Researcher: The target is the serine/threonine-protein kinase RsbW from Shimia.

Target sequence: MPQDYPRFTIQFSGTPQGVRRALSQIRSELGTAGASPDQMGRIETVMAEVLNNVVEHALAGQPNGLVETFGQRRQGDWAFQVRDSGQPLPKMRLPGEALPTVNTRREDLPEGGFGWAMVHMLTSDVSYSRQTGRNCLKFSVPDY

Starting nanobody: EVQLVESGGGLVQAGGSLRLSCVASGITFGYGLRAWYRQPPGNERDWVATIVFGVTRYADSVKGRFTVSRDNAKNTLYLQMNSLEPEDTATYYCWDYNSDIWGQGTLVTVSS

Modeller: Every structure and outcome here is computed by a model, not measured in a lab.

Researcher: Numbering sequentially, the binder's CDR3 Tyr97 rests against target Phe114. Would Y97N bind better or worse?

Modeller: Worse, by prediction. The model cannot place this variant reliably. Losing an aromatic partner for Phe114 may matter in this background.

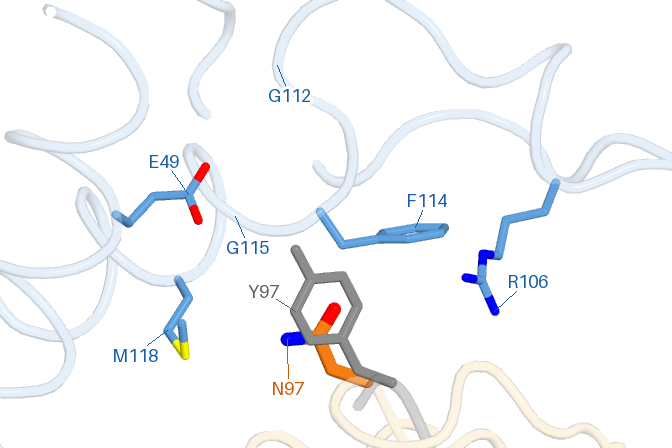
Y97N near target Phe114 and Met118, with the old side chain gray, the new one orange and target residues blue. Only one of the repeated predictions is pictured each time, with dashes for its possible hydrogen bonds; the text follows the consensus of the predictions, so the two can differ.

Researcher: Do L33D and R57L help or hurt? CDR1 Leu33 touches target Phe114 and Met118, and CDR2 Arg57 touches target Leu99 and Met121.

Modeller: They are predicted to hurt, leaving no dependable pose. Burying aspartate's charge against greasy residues is probably costly, though either mutation could be responsible.

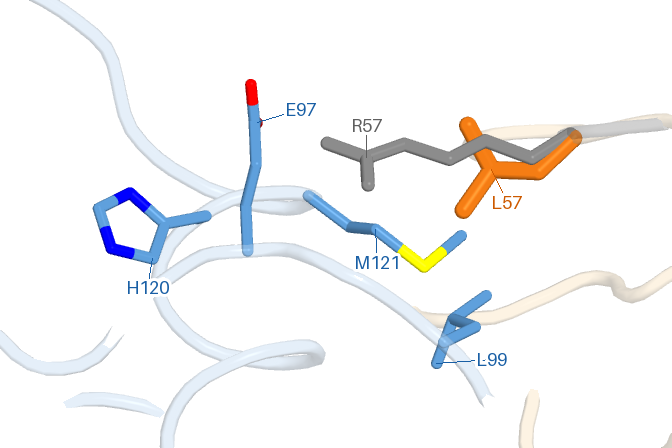
R57L laid onto the earlier pose, near target Glu97, Leu99 and Met121.

Researcher: What is the verdict on L33I with T56P? Leu33 has those same partners, and CDR2 Thr56 grazes target Met121.

Modeller: Detrimental in the prediction, with the placement uncertain. Isoleucine branches closer to the backbone and proline restricts the loop, so either might spoil the fit.

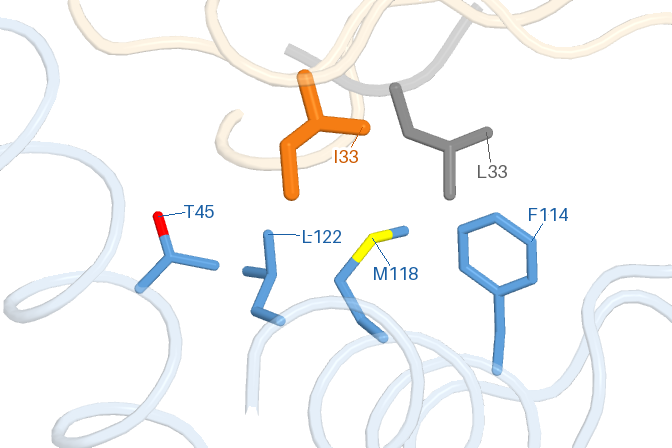
L33I near target Phe114 and Met118.

Researcher: CDR3 Asp100 just brushes target Arg106. Does D100K give a stronger binder, a weaker one or no change?

Modeller: A stronger predicted binder, and it becomes the best design so far. The lysine has no lasting target contact, so the contacts don't explain the gain.

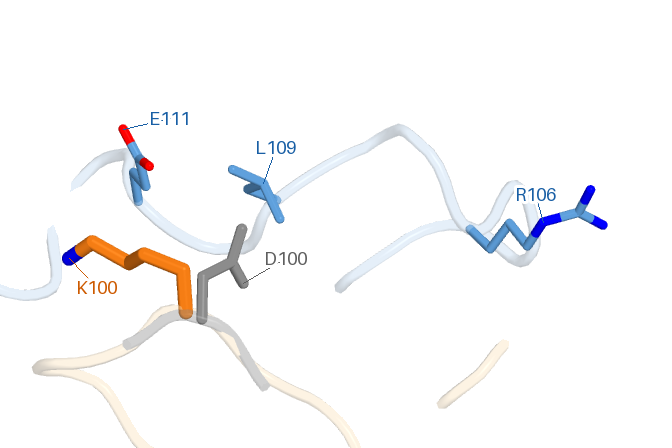
D100K near target Arg106, Leu109 and Glu111.

Researcher: Would adding F53G and W95D improve or reduce binding? CDR2 Phe53 lies against target Gly41, Arg42 and Leu122, and CDR3 Trp95 against target Pro110 and Phe114.

Modeller: Predicted binding drops. Gly53 hydrogen-bonds to Arg42 through backbone, and Asp95 forms a salt bridge with target Arg106. The pose shifts, pulling binder Val52 and Val55 off target Met121. The new contacts apparently cannot replace two large aromatic surfaces.

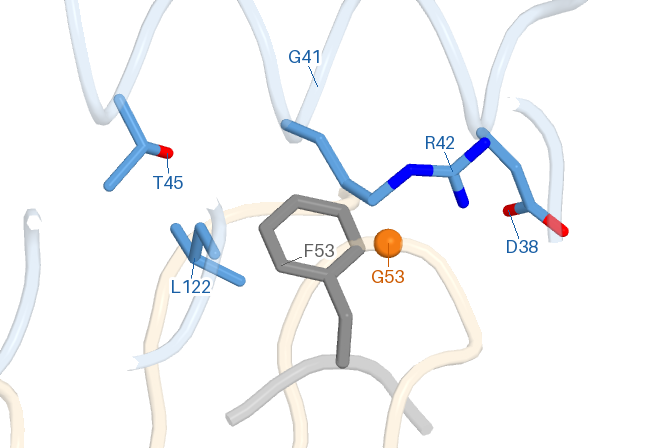
F53G near target Gly41, Arg42 and Leu122.

Researcher: Do V55I and Y97I help or hurt? CDR2 Val55 touches target Met121, while Tyr97 meets Phe114 and now hydrogen-bonds to target Glu49.

Modeller: They hurt badly in the model, which finds no trustworthy pose. Isoleucine cannot make that hydrogen bond, but the two mutations can't be judged separately.

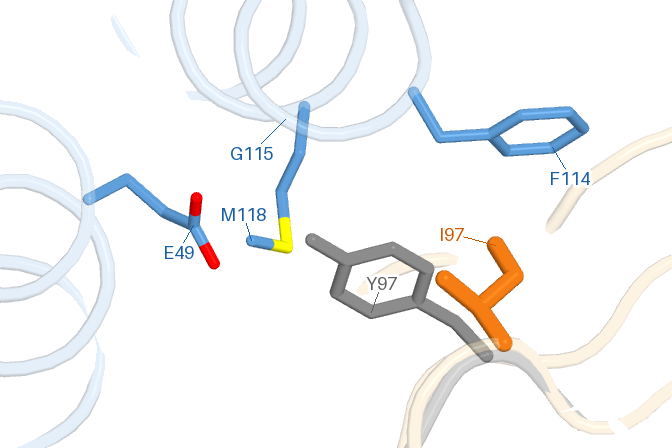
Y97I laid onto the earlier pose, near target Glu49 and Phe114.

Researcher: And the verdict on T56S alone, at that glancing contact with Met121?

Modeller: Neutral by prediction, so Thr56 stays. Serine grazes Met121 too, suggesting the methyl group matters little. Elsewhere, framework Trp102 gains contact with target Arg106 and Leu109, while framework Arg45 approaches the like-charged Arg106.

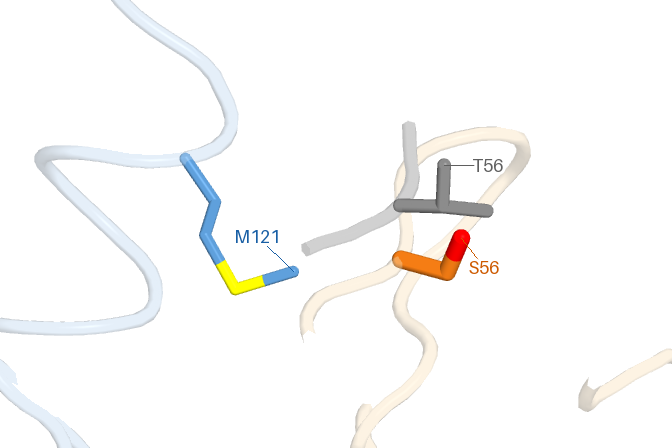
T56S beside target Met121.

Researcher: Stronger, weaker or unchanged with L33S and R57Y? Leu33 touches Phe114 and Met118, while Arg57 meets Met121 and hydrogen-bonds to the backbone of target Glu97.

Modeller: Much weaker, the model predicts, and no pose is convincing. Serine offers little hydrophobic surface, and tyrosine lacks arginine's charge and flexibility. Either could contribute.

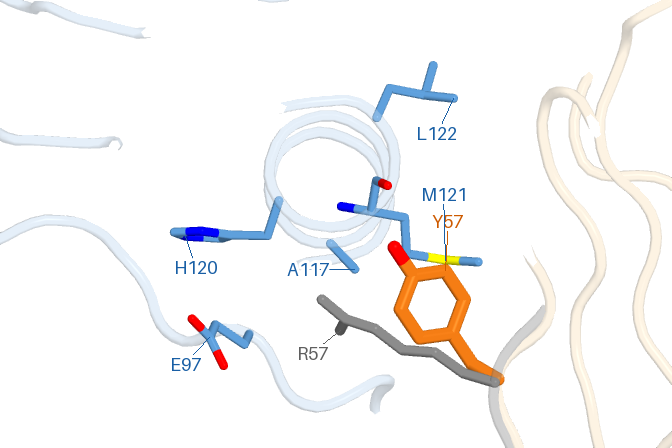
R57Y laid onto the earlier pose, near target Glu97 and Met121.

Researcher: Would V52L with Y97N bind better or worse? CDR2 Val52 sits against target Met118, Met121 and Leu122, and Tyr97 contacts Glu49 and Phe114.

Modeller: Better; predicted binding improves, and both carry forward. Leu52 keeps the same partners, perhaps filling the space more fully. Asn97 retains Phe114 but loses the Glu49 bond. Y97N alone hurt the starting design, so either leucine outweighs a cost or the changed background suits asparagine.

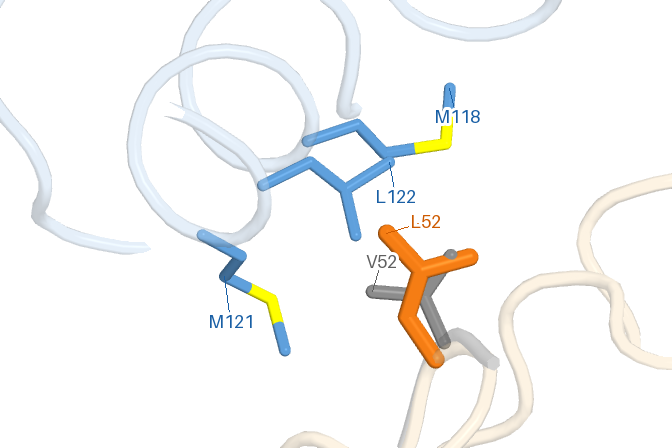
V52L against target Met118, Met121 and Leu122.

Researcher: Do R57K and N97Y help or hurt? Arg57 now forms a salt bridge with target Glu97 and touches Met121, and binder Asn97 touches Phe114.

Modeller: They are expected to hurt. Yet Lys57 keeps both contacts, and Tyr97 reaches Met118 as well as Phe114. The contacts offer no clear explanation.

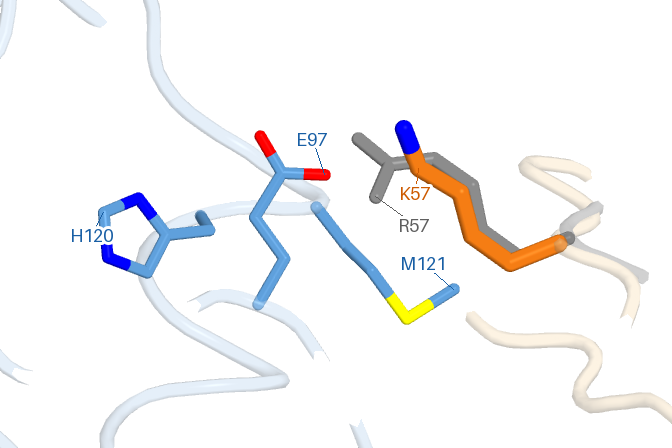
R57K near target Glu97 and Met121.

Researcher: What about W95F with N97I? Both CDR3 residues touch Phe114, and Trp95 also meets target Leu109.

Modeller: Strongly detrimental in the prediction. Ile97 keeps Phe114, but Phe95 holds only Leu109. Framework Tyr37 also loses Phe114, and Phe53 loses Leu122, although Val55 gains target Leu122 and Tyr144. The smaller ring may loosen the cluster around Phe114, but isoleucine could share the blame.

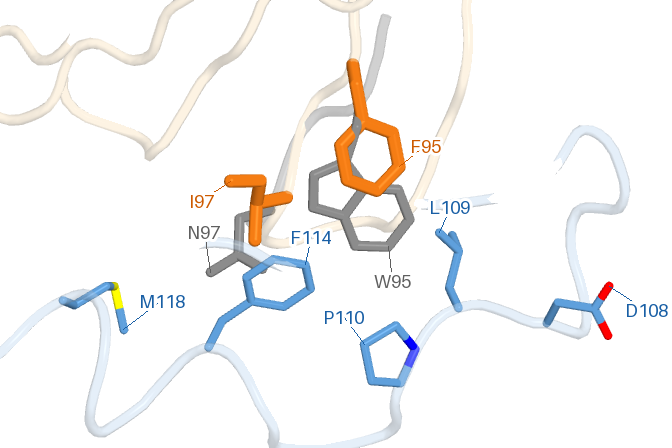
W95F and N97I near target Leu109, Pro110 and Phe114.

Researcher: Which way does L52M go: stronger, weaker or unchanged? Leu52 nestles among Met118, Met121 and Leu122.

Modeller: A far weaker predicted binder, with no settled pose. Methionine is hydrophobic too, so this spot probably depends on shape, and a longer, unbranched, flexible chain may fit poorly.

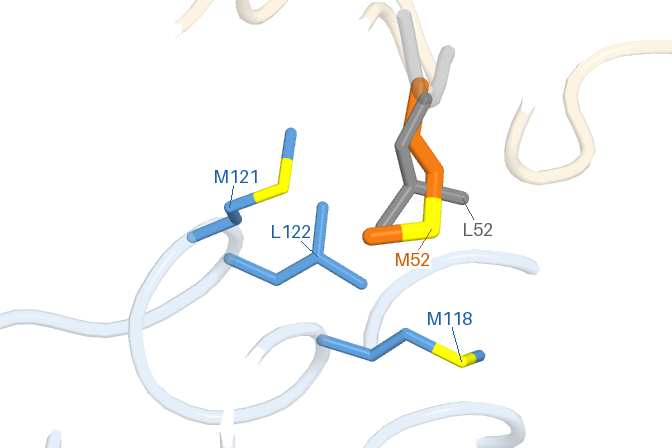
L52M near target Met118, Met121 and Leu122.

Researcher: Would T50I with F53Q be worth ordering? CDR2 Thr50 touches Met121, and Phe53 covers Gly41, Arg42 and Leu122.

Modeller: Predicted binding is worse. Ile50 adds target Leu99. Gln53 still touches Arg42 and Leu122, and hydrogen-bonds to target Thr45 and, through backbone, to Arg42. As with glycine, polar bonds may not repay the lost ring, though T50I could also be at fault.

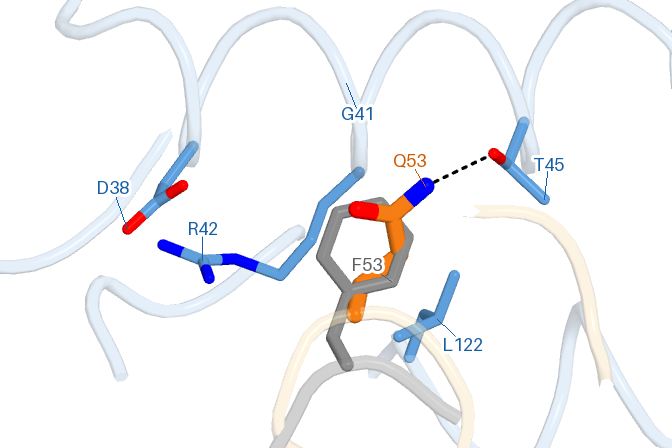
F53Q near target Arg42, Thr45 and Leu122.

Researcher: Do G54D in CDR2 and S99N in CDR3 help or hurt? Neither original residue holds a steady target contact.

Modeller: They help in the model, and both are kept. Asp54 forms a salt bridge with target Arg42, while Asn99 stays unengaged. The charge pair is the likelier cause, although it isn't tested alone.

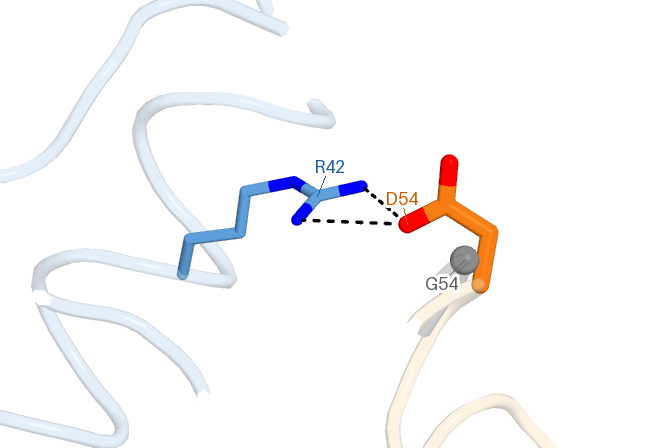
G54D beside target Arg42.

Researcher: What is the verdict on T28I with Y31N? Both CDR1 positions lack a consistent partner on the target.

Modeller: Beneficial by prediction, making this the best design so far. Ile28 remains unengaged and Asn31 only skims target Asp38, which hardly accounts for the gain.

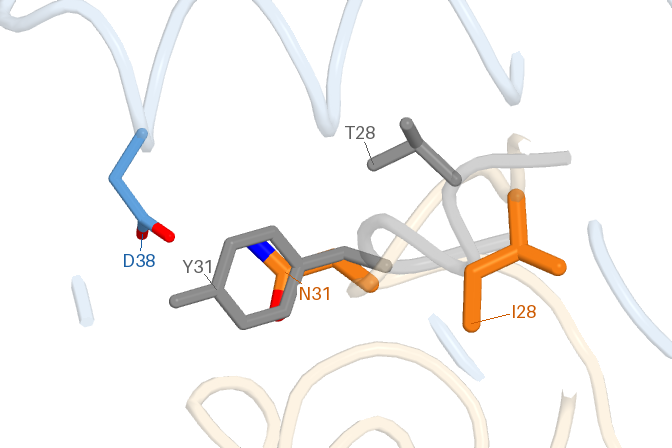
Y31N and T28I, with target Asp38.

Researcher: Stronger, weaker or unchanged with T50W and L52I? Thr50 touches Leu99 and Met121, and Leu52 meets Met118, Met121 and Leu122.

Modeller: Much weaker in the prediction. Trp50 adds target Phe114 and Ala117, Ile52 keeps the same partners, and framework Gln39 reaches target Thr104. Extra contacts need not mean a better fit: tryptophan may crowd the interface, or isoleucine may fill leucine's space poorly.

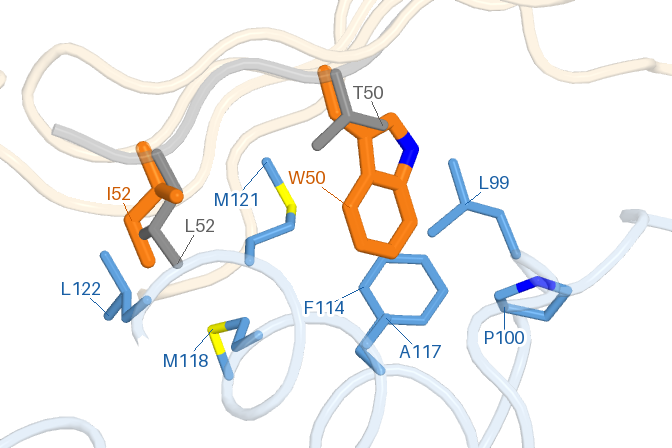
T50W and L52I near target Leu99, Phe114, Met118 and Met121.

Researcher: Which design is best overall?

Modeller: The one carrying T28I, Y31N, V52L, G54D, Y97N, S99N and D100K. It is predicted to bind far better than the start, with a confidently modelled interface.

Final sequence: EVQLVESGGGLVQAGGSLRLSCVASGIIFGNGLRAWYRQPPGNERDWVATILFDVTRYADSVKGRFTVSRDNAKNTLYLQMNSLEPEDTATYYCWDNNNKIWGQGTLVTVSS

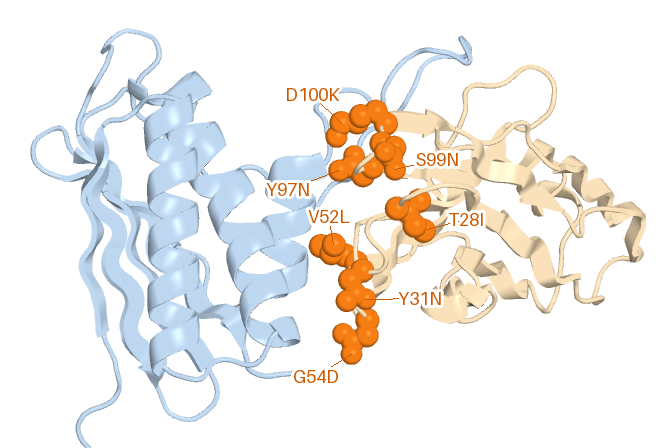
The final complex, with the target pale blue, the binder pale orange and the changed side chains as orange spheres.

Researcher: What does this target want from a binder?

Modeller: The predictions favor well-fitted hydrophobic side chains over the target's helical Phe114, Met118, Met121 and Leu122. On the binder, that means Leu33 and Trp95 at Phe114, Leu52 in the methionine patch, and aromatic Phe53 at Leu122 and Arg42. Small Thr50 and Val55 and long, charged Arg57 flank Met121, while framework Tyr37, Trp47 and Trp102 engage the target loop from Leu99 to Pro110.

At the edge, they favor an acidic residue at 54 facing target Arg42, and lysine over aspartate at 100 for unclear reasons. The preference at 97 may depend on the background.

They argue against methionine at 52 and, less certainly because the mutations came in pairs, against added bulk at 50, replacing Leu33 or Arg57, and trading the rings at 53 and 95 for smaller or polar side chains.